Client: The target is a bacterial DUF2132 domain-containing protein: MSSNDPLHGVTLKMMLEELHQSLGWDGLSARININCFKSNPSIKSSLTFLRRTPWAREKVEYLYLKSKGVKTKQSKSTSHSTKVDPWAKAKQAITK

The starting antibody Fv, with heavy (HC) and light (LC) chains each numbered sequentially, is: VH: QVQLQQWGAGLLKPSETLSLTCAVYGGSFSDNFWSWIRQPPGKGLEWIGEIYQSRTINYNPSLKSRVTMSVDTSKNQFSLKVSSVTAADTAVYFCARARQNKSSLDVWGKGTTVTVSS VL: QSVLTQPPSASGTPGQRVSISCSGSSSNIGDDDVWWYQQLPGTAPKLLIFDNNKRPSGVPDRFSGSKSGTSASLAISGLRSEDEADYYCAAWDDSLTATVFGTGTKVTVL

Consultant: All structures and binding outcomes here are computed predictions, not measurements.

Client: The first step changes HC serine 103 to phenylalanine. The serine only grazes target Thr48 and Arg52. What happens?

Consultant: The substitution is predicted to be helpful and enters the parent sequence, the best design so far, on which each step builds. The ring packs against target Thr48, Arg51 and Arg52, probably covering surface that serine is too small to reach.

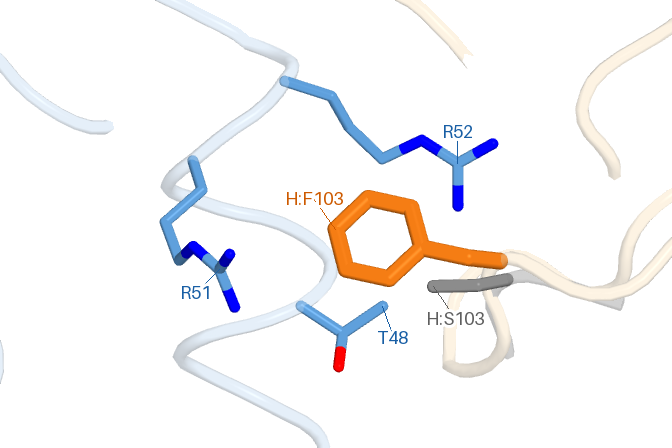
HC serine 103 to phenylalanine, with the old side chain gray, the new one orange, and target Thr48, Arg51 and Arg52 blue. Dashes in these pictures mark polar contacts in a single prediction; the text follows the consensus of the predictions, so the two can differ.

Client: Next come HC phenylalanine 33 to asparagine, glutamate 50 to aspartate, glutamine 100 to tyrosine and phenylalanine 103 to arginine. Besides the contacts of HC Phe103, this involves HC Phe33 against target Phe49, Arg52 and Thr53, HC Glu50's salt bridge to target Arg52, and HC Gln100 against target Cys36 and Phe49.

Consultant: Together they are predicted to be very harmful. No reliable pose emerges, so I can only suspect the loss of two rings and the shortened acid.

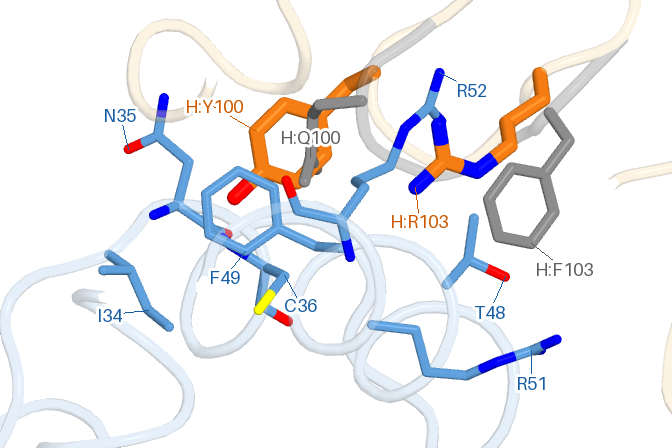
HC glutamine 100 to tyrosine and phenylalanine 103 to arginine, overlaid on the parent pose near target Cys36, Phe49 and Arg52.

Client: What about HC arginine 55 to leucine, arginine 99 to glutamine and lysine 102 to glutamine? The first lies against target Trp55, near target Lys59. The second brushes target Arg52, to which the third hydrogen-bonds through its backbone.

Consultant: This set is predicted to be strongly harmful. All three lose steady contact, the pose shifts, and HC Phe103 trades target Arg51 for Phe49. The backbone bond may depend on the loop's shape, but no single cause is isolated.

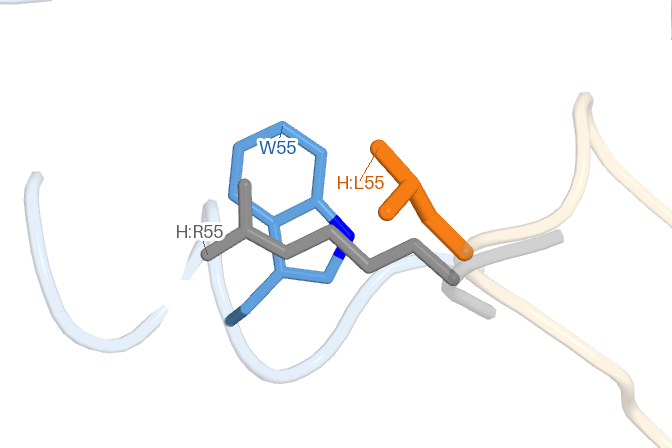
HC arginine 55 to leucine beside target Trp55.

Client: And HC arginine 99 to lysine and phenylalanine 103 to threonine, with LC aspartate 51 to serine and aspartate 94 to glutamate? LC Asp51 skims target Lys44, while LC Asp94 forms a salt bridge with target Arg51.

Consultant: That is predicted to be very harmful. LC Glu94 keeps the bridge, but HC Lys99 and LC Ser51 have no stable contact, and HC Thr103 hardly reaches target Thr48 and Arg52. Lost ring packing plausibly contributes.

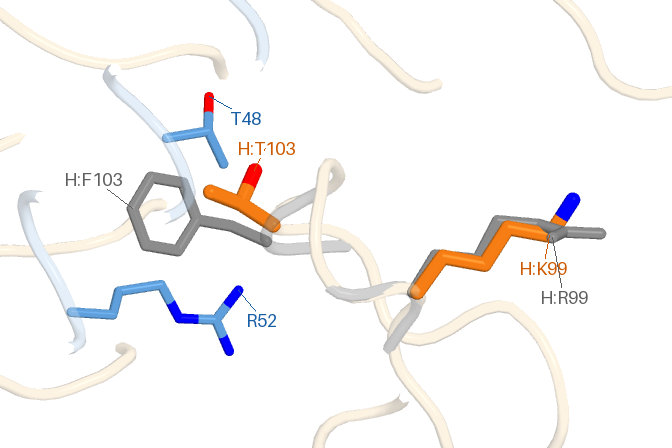
HC phenylalanine 103 to threonine and arginine 99 to lysine near target Thr48 and Arg52, with the parent overlaid on the new pose.

Client: Now take HC serine 54 to glycine and phenylalanine 103 to asparagine, with LC asparagine 52 to aspartate and threonine 99 to isoleucine. Only the phenylalanine steadily touches the target.

Consultant: The combination is predicted to be severely harmful. HC Asn103 and LC Ile99 make only glancing contacts. The shifted pose lets LC Asp31 bond to target Arg51, which apparently cannot offset packing lost at HC 103 and on target Thr53 and Trp55.

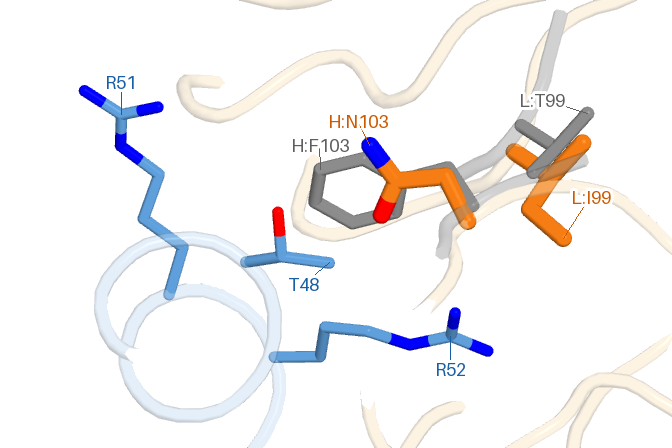
HC phenylalanine 103 to asparagine and LC threonine 99 to isoleucine near target Thr48, Arg51 and Arg52.

Client: What of HC phenylalanine 103 to glutamine alone, replacing the ring on target Thr48, Arg51 and Arg52?

Consultant: Even alone, it is predicted to be very harmful. Glutamine packs only against target Thr48, while HC Phe33 loses target Thr53 and LC Asp94 loses its bridge. The ring seems to support neighboring contacts too.

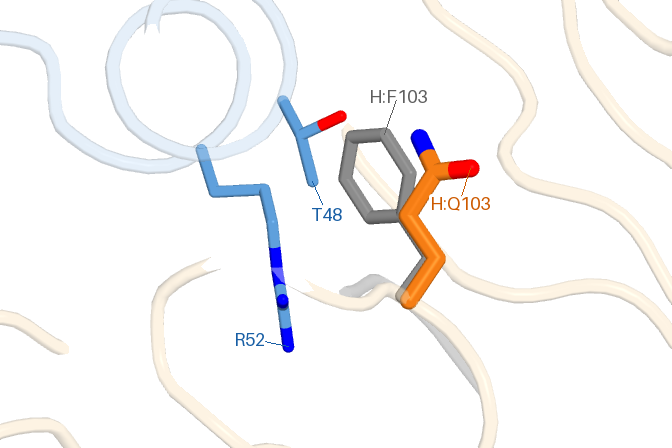
HC phenylalanine 103 to glutamine near target Thr48 and Arg52, with the parent overlaid on the new pose.

Client: How does HC serine 54 to aspartate fare? The serine has no lasting target contact.

Consultant: It is predicted to be strongly harmful. Aspartate makes none either, but the pose moves, separating HC Asn101 from target Ser45 and breaking HC Lys102's bond to target Arg52. Local contacts do not explain why.

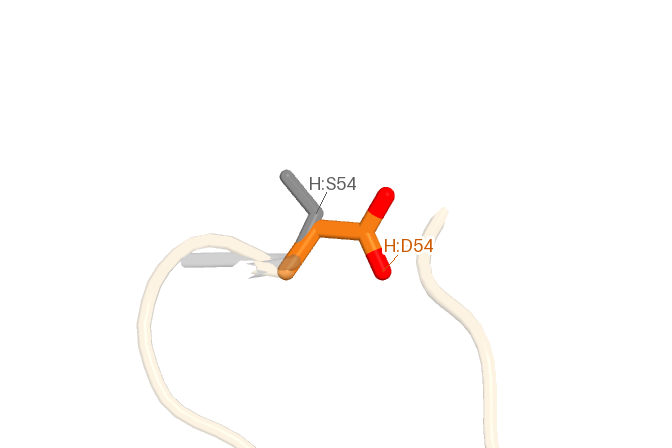
HC serine 54 to aspartate, with no target residue close enough to draw.

Client: And HC asparagine 58 to glutamate? The asparagine hydrogen-bonds to the backbone of target Arg52.

Consultant: This step is predicted to be harmful. Glutamate merely brushes target Arg52 and Pro54, and the pose shifts. A likely reason is that an amide can donate a hydrogen bond to a backbone carbonyl, whereas a carboxylate cannot.

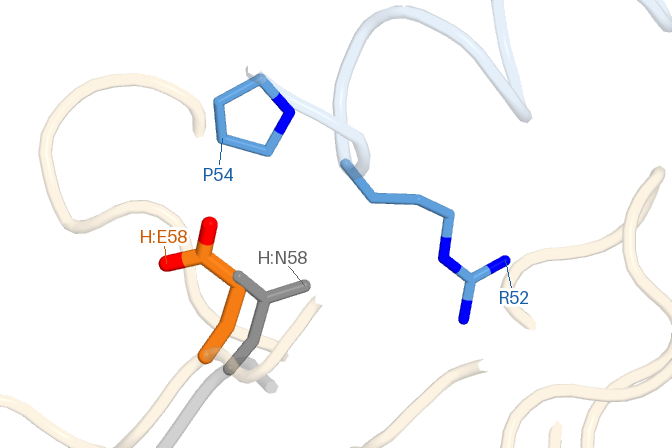
HC asparagine 58 to glutamate beside target Arg52 and Pro54.

Client: Next is HC glutamate 50 to alanine, at the salt bridge with target Arg52.

Consultant: Alanine there is predicted to be very harmful. No dependable pose remains, suggesting that this charge pair anchors the interface.

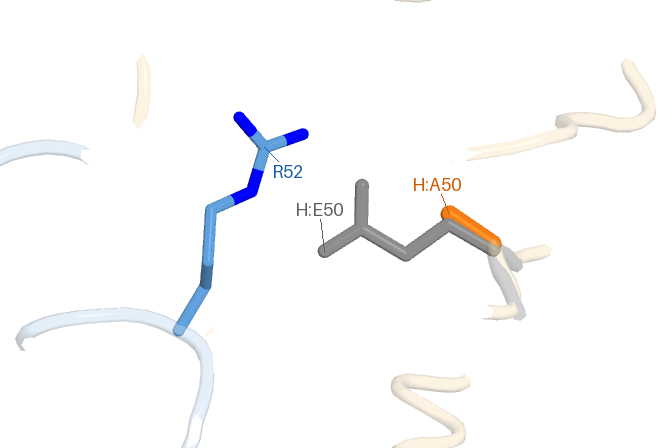
HC glutamate 50 to alanine, overlaid on the parent pose beside target Arg52.

Client: Consider HC tyrosine 52 to leucine, with LC aspartate 32 to glutamate and tryptophan 92 to phenylalanine. The originals meet target Phe49, Arg51 and Arg52, respectively.

Consultant: The trio is predicted to be severely harmful. Each replacement keeps its partner, but HC Phe33 loses target Thr53 and HC Phe103 loses target Arg51. Exact shape may matter as well as chemical class.

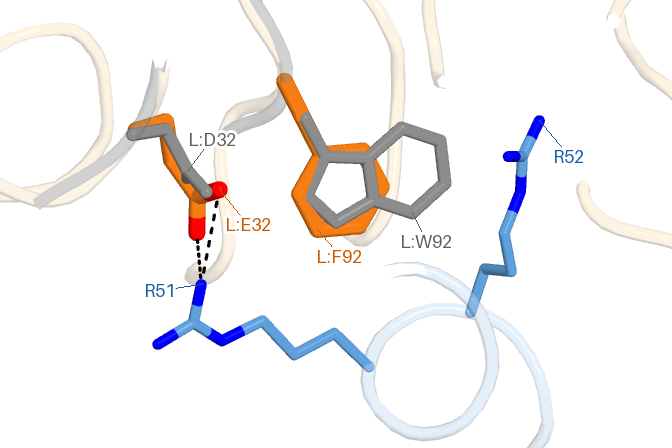
LC tryptophan 92 to phenylalanine and aspartate 32 to glutamate near target Arg51 and Arg52, with the parent overlaid on the new pose.

Client: What about LC aspartate 51 to threonine? The aspartate lightly touches target Lys44.

Consultant: That substitution is predicted to be very harmful, and the pose becomes uncertain. Attraction to the lysine may matter more than the light contact suggests.

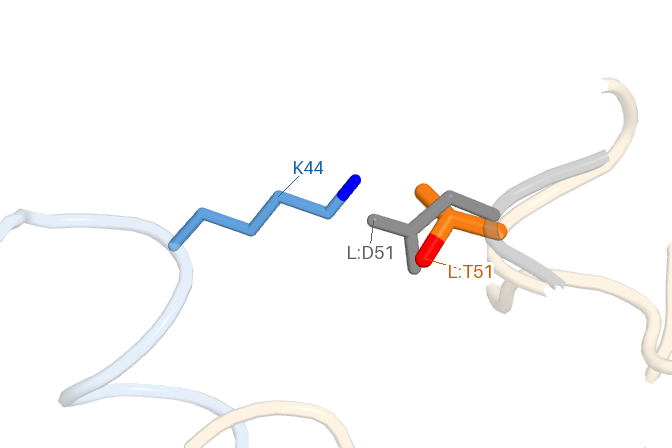
LC aspartate 51 to threonine, overlaid on the parent pose beside target Lys44.

Client: Then come HC aspartate 31 to asparagine, alanine 98 to serine and glutamine 100 to glutamate. The first grazes target Asn35, the second grazes target Arg52, and the third rests on target Cys36 and Phe49.

Consultant: These are predicted to be helpful, and all join the parent sequence. HC Asn31 packs against target Asn35, and HC Ser98 hydrogen-bonds to target Arg52. HC Glu100 hydrogen-bonds to target Asn35 while retaining Phe49. The added polar contacts probably help, though their shares cannot be separated.

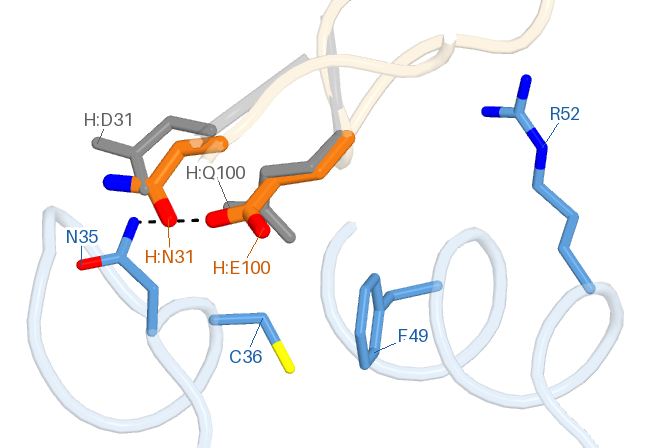
HC glutamine 100 to glutamate and aspartate 31 to asparagine near target Asn35, Cys36, Phe49 and Arg52.

Client: How about HC glutamate 50 to arginine and asparagine 101 to aspartate, with LC aspartate 51 to tyrosine and threonine 97 to valine? In order, the originals bridge to target Arg52, pack against Ser45, and skim Lys44 and Arg51.

Consultant: The set is predicted to be strongly harmful. There is no trustworthy pose, but it removes two acids already seen to be sensitive, and HC Arg50 could repel target Arg52.

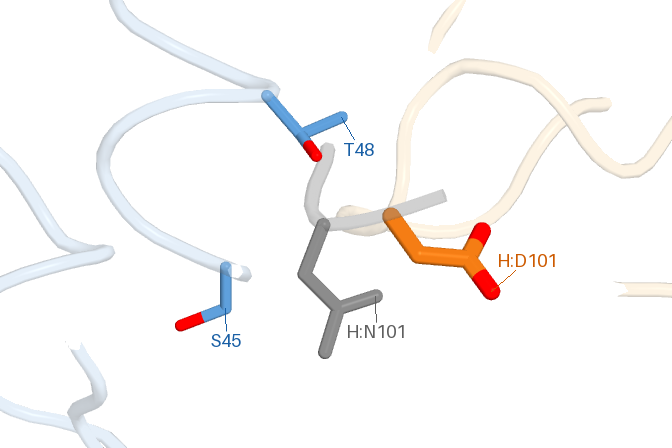
HC asparagine 101 to aspartate, overlaid on the parent pose near target Ser45 and Thr48.

Client: And HC asparagine 101 to glycine, where the asparagine sits against target Ser45?

Consultant: It is predicted to be harmless but no real gain, so the parent sequence stays. Glycine just brushes target Ser45 and Thr48, while HC Glu100 gains packing and a hydrogen bond with target Cys36, perhaps compensating.

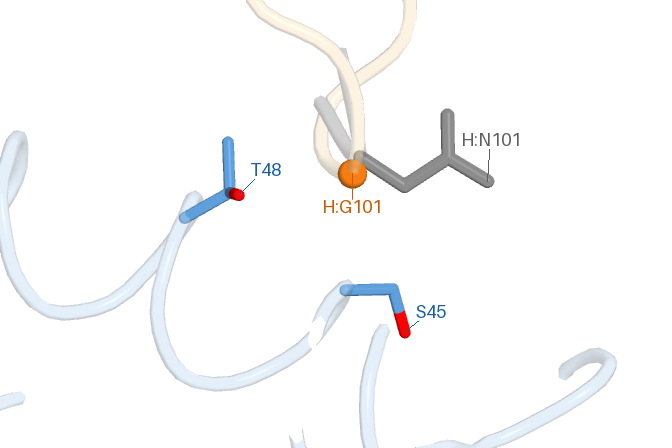
HC asparagine 101 to glycine near target Ser45 and Thr48.

Client: Suppose that same substitution accompanies HC arginine 55 to glycine, arginine 99 to lysine and serine 104 to glutamate. HC Arg55 lies on target Trp55 near Lys59, HC Arg99's backbone bonds to target Arg52, and HC Ser104 has no steady contact.

Consultant: As a group they are predicted to be helpful, and all four are carried forward. The new residues touch little or nothing, but HC Ser54 now packs against target Trp55, and HC Glu100 bonds to target Cys36's backbone. Less repulsion from target Lys59 may contribute, although the earlier set with HC Leu55 also removed that charge and fared badly.

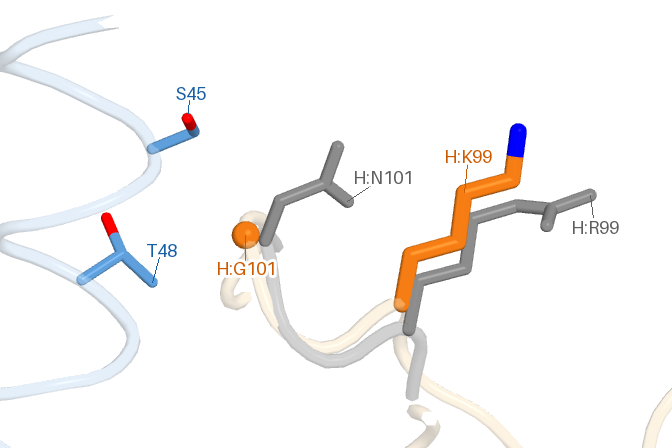
HC asparagine 101 to glycine and arginine 99 to lysine, with target Ser45 and Thr48.

Client: What about HC phenylalanine 33 to leucine and lysine 102 to aspartate, with LC aspartate 94 to tyrosine? The ring meets target Phe49 and Arg52, the lysine's backbone bonds to that arginine, and the aspartate bridges to target Arg51.

Consultant: This is predicted to be very harmful. With no reliable pose, the missing ring and salt bridge are only plausible causes.

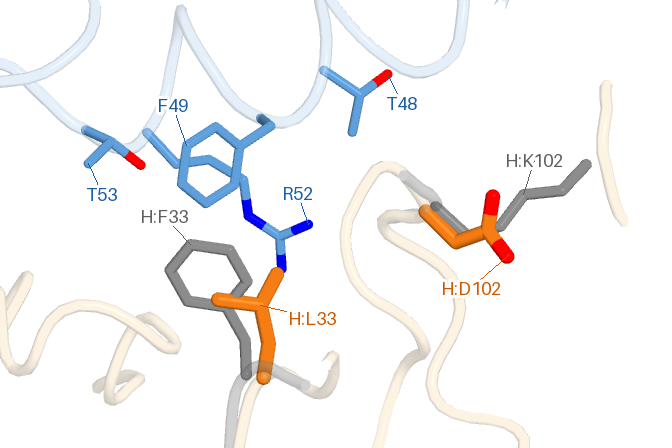
HC lysine 102 to aspartate and phenylalanine 33 to leucine, overlaid on the parent pose near target Phe49 and Arg52.

Client: And HC glycine 101 to leucine? The glycine scarcely reaches target Ser45 and Thr48.

Consultant: Leucine is predicted to be strongly harmful. It packs against target Cys36 and Ser45, but HC Glu100 loses its bond to that cysteine and HC Ser54 leaves target Trp55. Since glycine and asparagine are both tolerated, hydrophobic bulk may be crowding the loop.

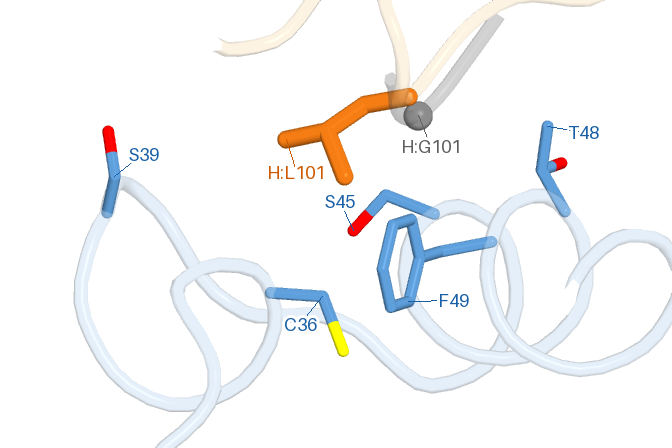
HC glycine 101 to leucine near target Cys36, Ser45 and Phe49.

Client: Which design is best overall?

Consultant: The one combining HC Asn31, Gly55, Ser98, Lys99, Glu100, Gly101, Phe103 and Glu104, predicted to be far better than the start: VH: QVQLQQWGAGLLKPSETLSLTCAVYGGSFSNNFWSWIRQPPGKGLEWIGEIYQSGTINYNPSLKSRVTMSVDTSKNQFSLKVSSVTAADTAVYFCARSKEGKFELDVWGKGTTVTVSS VL: QSVLTQPPSASGTPGQRVSISCSGSSSNIGDDDVWWYQQLPGTAPKLLIFDNNKRPSGVPDRFSGSKSGTSASLAISGLRSEDEADYYCAAWDDSLTATVFGTGTKVTVL

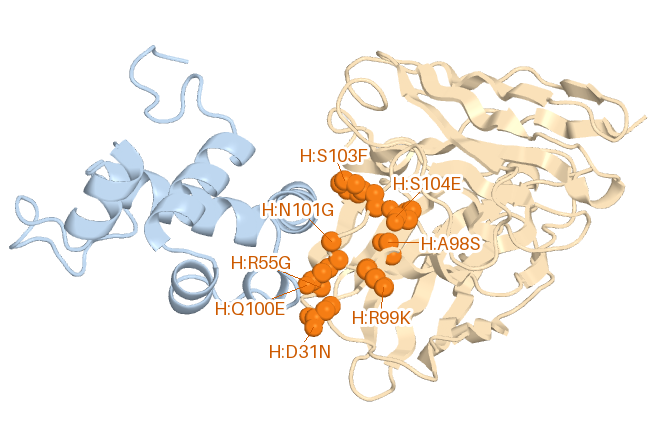
The final complex, with the target pale blue, the binder pale orange and side chains that differ from the start as orange spheres.

Client: So what does this target want from a binder?

Consultant: The predictions favor surrounding target Arg52 with an acid at HC 50, aromatic rings at HC 33, HC 103 and LC 92, and hydrogen bonds from HC Asn58, HC Ser98 and the HC Lys102 backbone. Of these, single substitutions support HC Glu50, Asn58 and Phe103.

They also favor LC aspartates facing positive charges: 32 and 94 for target Arg51, and 33 and 51 for target Lys44. HC Tyr52 covers target Phe49, polar HC Asn31 and Glu100 meet target Asn35, and small HC Ser54 and Thr56 meet target Trp55.

They disfavor polar replacements at HC 103, acids at HC 54 or 58, leucine at HC 101, and removing the acid at HC 50 or LC 51.